Researcher: The target is Immunity protein 7 from Micromonosporaceae, possibly just one domain of it: MDREFLIGAAEPDGKPDLAELVRDLTEVLGFELAELPDQEMFHGGDDTGHAWLKPGWRDPDEPYPSHPYQLDIAYPSGPELPYLNGLFDRLHALGRYRLIMLINGDCVRSTHFPCDEW

The starting design is a 63-residue minibinder: LIEYLKRVVKRMTPTDVEARAQALVWDMENNPSPITKEMLKYFKENSPAFAAKYEKFAREARQ

Here is the predicted structure of the unmutated complex.
Amino acid sequence: MDREFLIGAAEPDGKPDLAELVRDLTEVLGFELAELPDQEMFHGGDDTGHAWLKPGWRDPDEPYPSHPYQLDIAYPSGPELPYLNGLFDRLHALGRYRLIMLINGDCVRSTHFPCDEW
Amino acid sequence: LIEYLKRVVKRMTPTDVEARAQALVWDMENNPSPITKEMLKYFKENSPAFAAKYEKFAREARQ
């Protein structure tokens, strides 16, 4: 049920540029993300799924400081893991981000933070 | 699963409640599973804010 990406900048000590991240996610997801007027959240979706981009948990322990954004995914049909792996790969290929993919709170893939340390 | 859900309920911000409630409405309509149903039950029983948002979004989805 819970399908999450934790997202940070590939550069150490960097925070992703939010406008750039929203544009990149639009390209990768295939639908627009719109800012919700009274929240620090972007939301979008179509008949293939929905996504919410929001600030990650404010936890002083890694990997949260280096991954300040969280993307939640709701996906309606088909093989869920191949879909999520495709999103992970496309975002990673842009070369600007560090990524952690979480399924029900478990680290299943990560570009920089070892899942063994999760 | 239960230990994960306990941590989520403890840490949920209002923004998290909004996103998770909407996502669960979507999942229950389009891709329900035993895990999804268990998560929904847990969040509704342990977070009044989540329960309220879930019911609001579920009503809106029916319109």

Where does it sit?

Modeller: Its second helix lies across the target's strands, over H50, W52 and K54, with charged side chains reaching D2, R3 and E4. Its first helix meets the target's loops at W57, D59 and N104, and its third touches the target's M1 and D2. Every structure and outcome here is a prediction, and none comes from measurement.

Researcher: Call the best design so far the reference. The first step is A to R at position 23, where alanine rests against the target's W52.

Modeller: Predicted binding is stronger, so this becomes the reference. Arginine keeps W52 and adds packing on the target's A74, a salt bridge to D2 and a hydrogen bond to the M1 backbone. Its reach and charge probably outweigh having the target's positive R3 nearby.

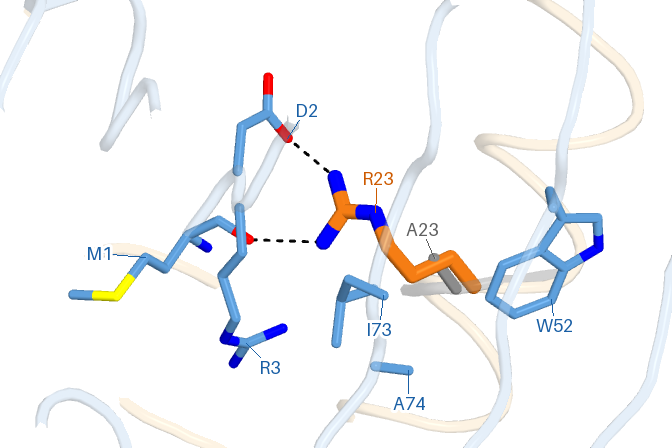
A to R at position 23 near the target's M1, D2, R3 and W52, with the old side chain gray, the new one orange and target residues blue. In every panel, a dashed line is a polar contact in that particular model; the text counts only contacts that most of the models share.

Researcher: What about W to Y at position 26 with I to N at position 35? The tryptophan covers the target's G49, H50 and A74 to P76, and the isoleucine touches its M1.

Modeller: Predicted affinity is essentially unchanged, and the reference stays. Tyrosine loses the target's G49, P76 and a hydrogen bond to H50, while asparagine gains hydrogen bonds to N104 and the M1 backbone. The effects may cancel.

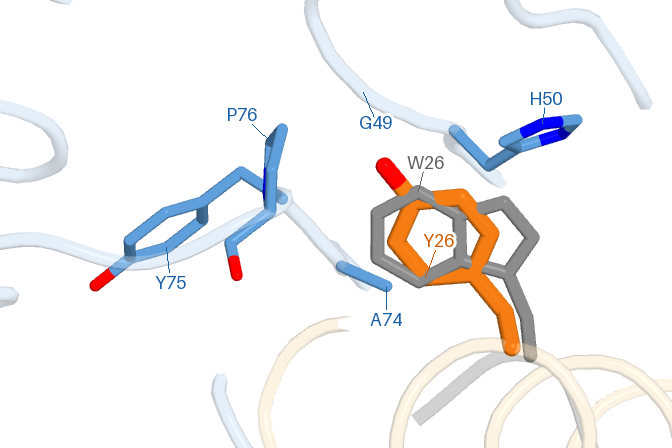
W to Y at position 26 beside the target's H50, A74, Y75 and P76.

Researcher: Take R to Q at position 11 with A to I at position 19. The arginine lies on the target's W57 and pairs with D59; the alanine sits against M41, W52 and K54.

Modeller: Predicted affinity falls, and both are dropped. Glutamine keeps W57, and the binder's R7 takes over D59. Isoleucine loses K54, and neighbouring binder residues lose contacts too. Crowding at position 19 is plausible, though the pair cannot be separated.

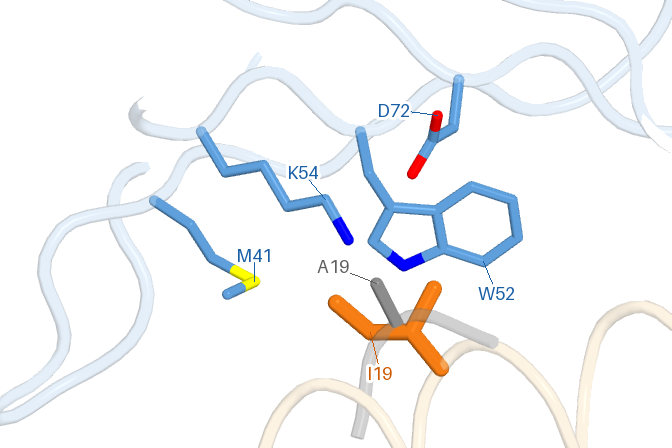
A to I at position 19 among the target's M41, W52 and K54.

Researcher: Suppose we make R to A at position 23 and D to E at position 27. That arginine reaches the target's M1, D2, W52 and A74, and the aspartate pairs with R3.

Modeller: The result is weaker predicted binding, so the reference holds. Glutamate still pairs with R3, but alanine touches only W52. Undoing the earlier gain is the likely cost.

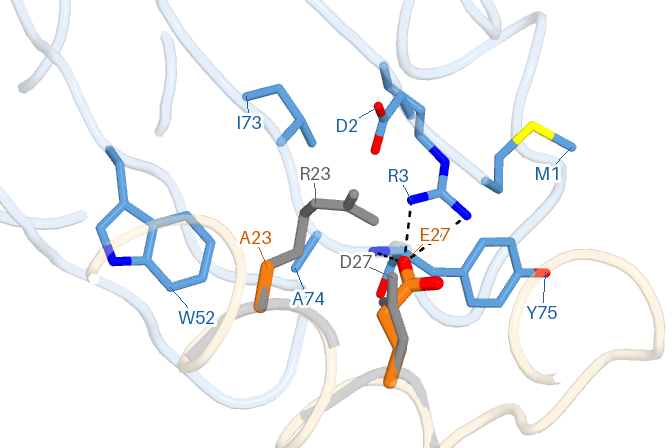
R to A at position 23 and D to E at position 27 near the target's D2, R3 and W52.

Researcher: And R to Q at position 20 with T to Q at position 36? The arginine forms salt bridges to the target's D2 and E4, and the threonine hydrogen bonds to its M1 backbone.

Modeller: Predicted affinity falls, so neither is kept. Q36 preserves the backbone bond, but Q20 only grazes the target's D2 and D72. Losing a positive charge at this acidic patch is the likelier cause.

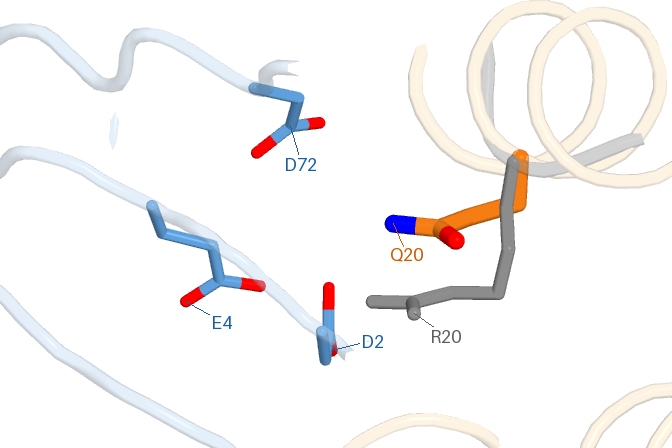
R to Q at position 20 facing the target's D2, E4 and D72.

Researcher: How about K to Q at position 41, a third-helix lysine with no lasting target contact?

Modeller: Predicted binding stays about level, as one might expect when glutamine also remains clear of the target. The reference keeps its lysine.

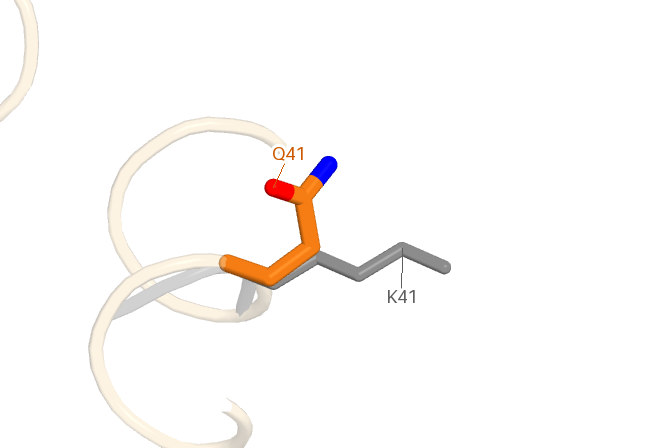
K to Q at position 41, with no target residue close enough to draw.

Researcher: This step combines R to N at position 11 with L to Y at position 24. The arginine contacts the target's W57 and D59, while the leucine has no stable partner.

Modeller: Predicted affinity rises, and both mutations enter the reference. Tyrosine's hydroxyl can reach where leucine cannot, and Y24 hydrogen bonds to the target's D2. Asparagine stays on W57, while the binder's R7 picks up D59, W57 and Y64. That handover may cushion the loss of arginine, but neither mutation can claim the gain alone.

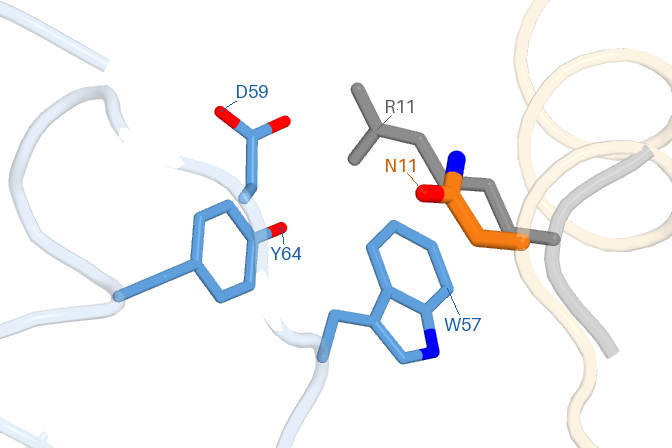
R to N at position 11 near the target's W57, D59 and Y64.

Researcher: Then consider R to I at position 7, which now holds the target's W57, D59 and Y64, with I to H at position 35, which rests on the target's M1.

Modeller: Predicted binding is weaker, and both are discarded. Isoleucine retains only W57, having no charge to offer D59, and histidine makes no consistent contact. Either loss could matter.

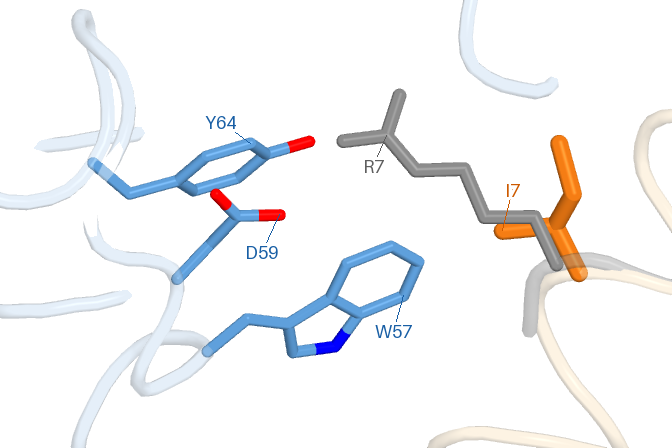
R to I at position 7 beside the target's W57, D59 and Y64.

Researcher: What of Y to E at position 4 with E to K at position 18? The tyrosine lies against the target's D2, N104 and G105 and hydrogen bonds to D2; the glutamate hydrogen bonds to Q39.

Modeller: Predicted affinity falls, leaving the reference in place. The new glutamate keeps only G105 and comes near the target's D106, which probably repels it. The lysine finds no regular partner, so it may share the blame.

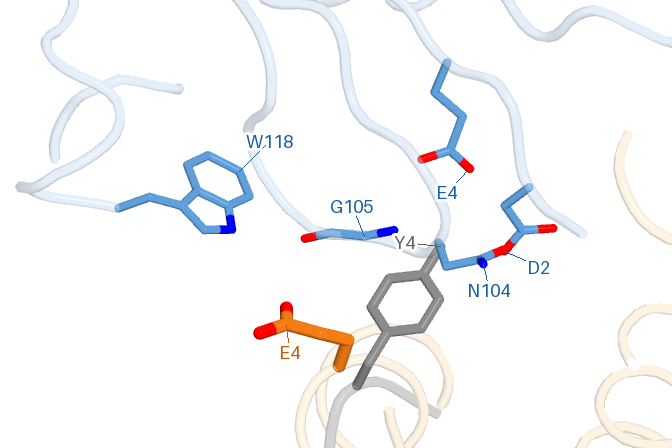
Y to E at position 4 near the target's D2, N104 and G105.

Researcher: Try R to K at position 20, the arginine bridging the target's D2 and E4.

Modeller: There is no clear change in predicted binding, and arginine stays. Lysine makes the same salt bridges, suggesting that positive charge matters more here than the exact side chain.

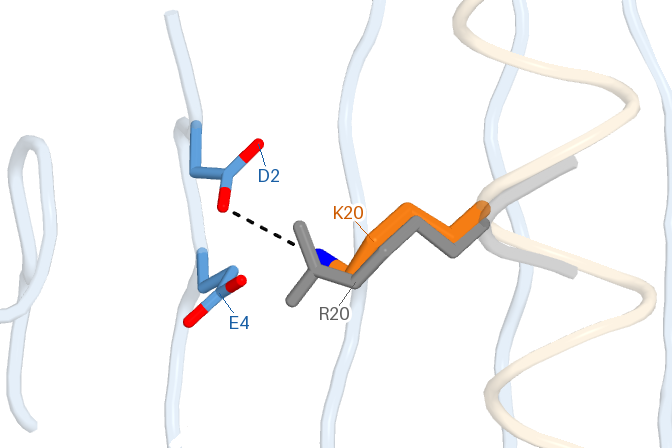
R to K at position 20 facing the target's D2 and E4.

Researcher: And N to S at position 30? That asparagine just brushes the target's P76.

Modeller: Predicted binding is weaker, so serine is not adopted. It brushes P76 much as before. Some distant contacts shift, but nothing local explains the drop.

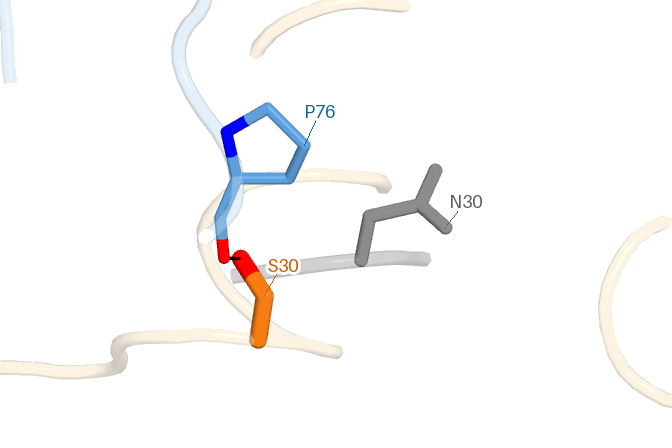
N to S at position 30 beside the target's P76.

Researcher: Consider R to M at position 23. In this reference, the arginine lies on the target's W52 and pairs with D2, E4 and D72.

Modeller: Predicted affinity falls, and the arginine remains. Methionine keeps W52 but cannot form salt bridges, and the binder's R20 also loses the target's E4. A long, nonpolar chain seems a poor substitute here.

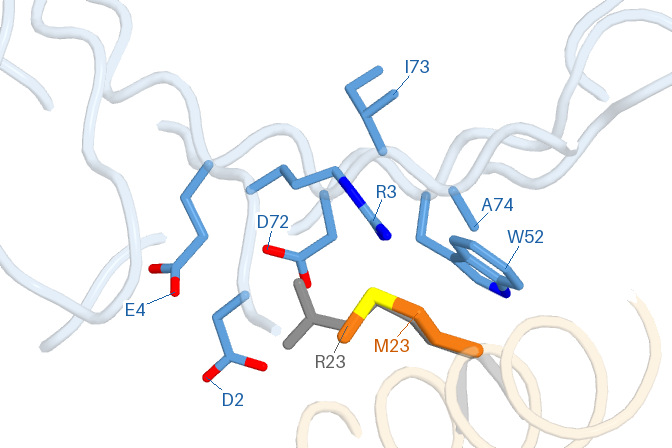
R to M at position 23 near the target's D2, E4, W52 and D72.

Researcher: What happens with L to M at position 1 and I to E at position 35? The leucine currently has no firm contact, and the isoleucine touches the target's M1.

Modeller: Stronger predicted binding makes this the new reference. The binder's methionine settles against the target's N104. Glutamate keeps the packing on the target's M1 and hydrogen bonds to its backbone and to N104. Those bonds may help, but asparagine made them earlier without a net gain, so the credit stays with the pair.

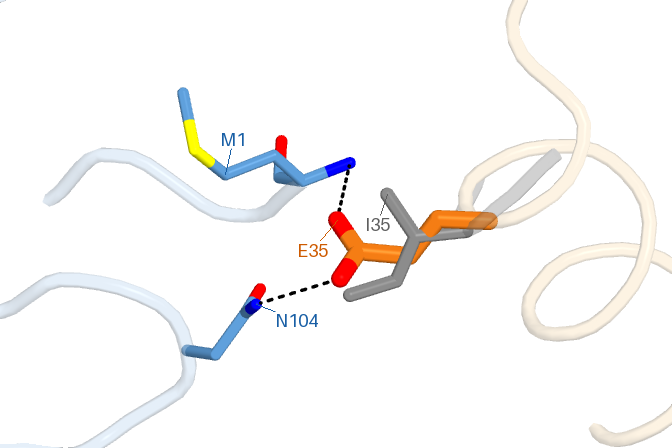
I to E at position 35 beside the target's M1 and N104.

Researcher: Now A to L at position 19, where alanine nestles against the target's M41, W52 and K54.

Modeller: Predicted affinity falls sharply, and alanine stays. Leucine keeps those neighbours and even reaches the target's D72, so lost contacts at this position are not the explanation. As with isoleucine, the space is probably too tight, and a nonpolar group beside an aspartate may add to the cost.

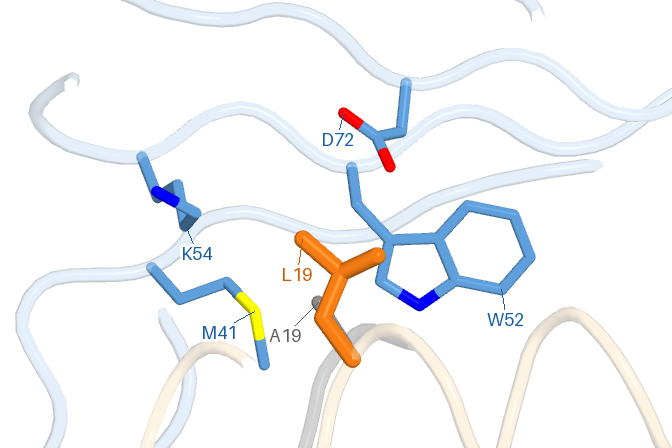
A to L at position 19 among the target's M41, W52, K54 and D72.

Researcher: What about Y to Q at position 4? The tyrosine still hydrogen bonds to the target's D2 and covers N104 and G105.

Modeller: Predicted binding is much weaker, so the mutation is dropped. Glutamine keeps G105 and hydrogen bonds to the target's W118, but loses D2 and N104. Since it is uncharged, this suggests that losing the ring also hurt in the glutamate step.

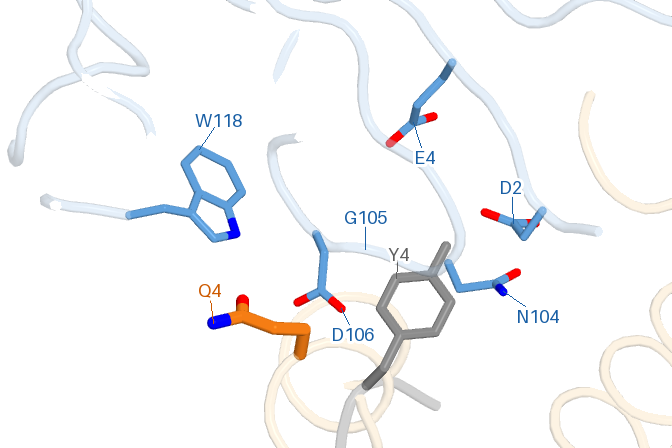
Y to Q at position 4 near the target's D2, N104, G105 and W118.

Researcher: Take R to K at position 20 with R to V at position 23. The former pairs with the target's D2 and E4; the latter pairs with D2 and lies on W52 and A74, near R3.

Modeller: Predicted affinity holds about steady, and the reference is unchanged. Lysine keeps the salt bridges. Valine loses D2 but retains both W52 and A74, whereas alanine and methionine touched only W52. That packing, plus removing a positive charge near R3, may compensate, although the background differs from those steps.

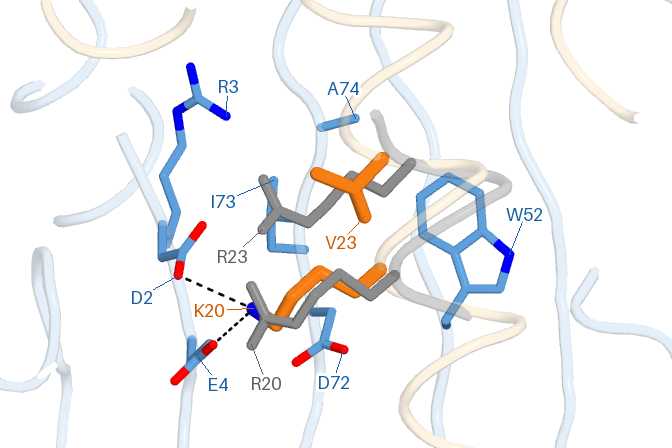
R to V at position 23 and R to K at position 20 near the target's D2, E4, W52 and A74.

Researcher: Which design comes out best overall?

Modeller: The one carrying L to M at position 1, R to N at position 11, A to R at position 23, L to Y at position 24 and I to E at position 35. Its predicted binding is far stronger than at the start, and its modelled interface is confident: MIEYLKRVVKNMTPTDVEARAQRYVWDMENNPSPETKEMLKYFKENSPAFAAKYEKFAREARQ

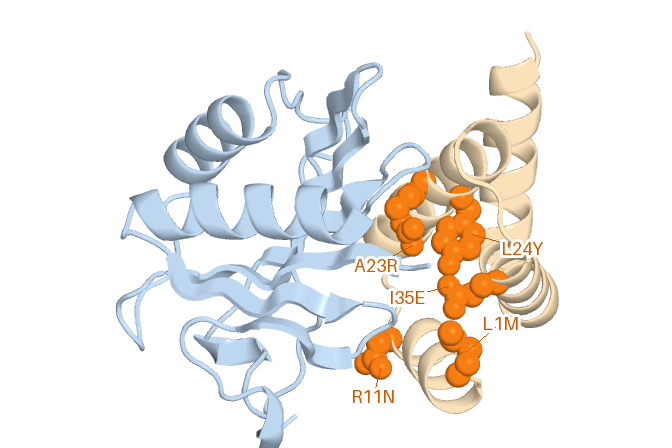
The final complex, with the target pale blue, the binder pale orange and side chains that differ from the start as orange spheres.

Researcher: So what does this target want from a binder?

Modeller: The predictions favor surrounding the target's acidic D2 and E4 with suitable partners: arginine or lysine at binder position 20, arginine at 23, and tyrosines at 4 and 24. Valine at 23 is tolerated, at least alongside K20. Position 19 should stay small against the target's M41, W52 and K54.

Around that core, the best design keeps an aromatic ring at 26 over the target's H50, acids at 16 and 27 facing K54 and R3, and arginine at 7 by W57 and Y64. Methionine at 1 and glutamate at 35 are favored as a pair near the target's N104.

The predictions argue against bulk at 19, glutamine or glutamate at 4, alanine or methionine at 23, serine at 30, and probably losing the charge at 20.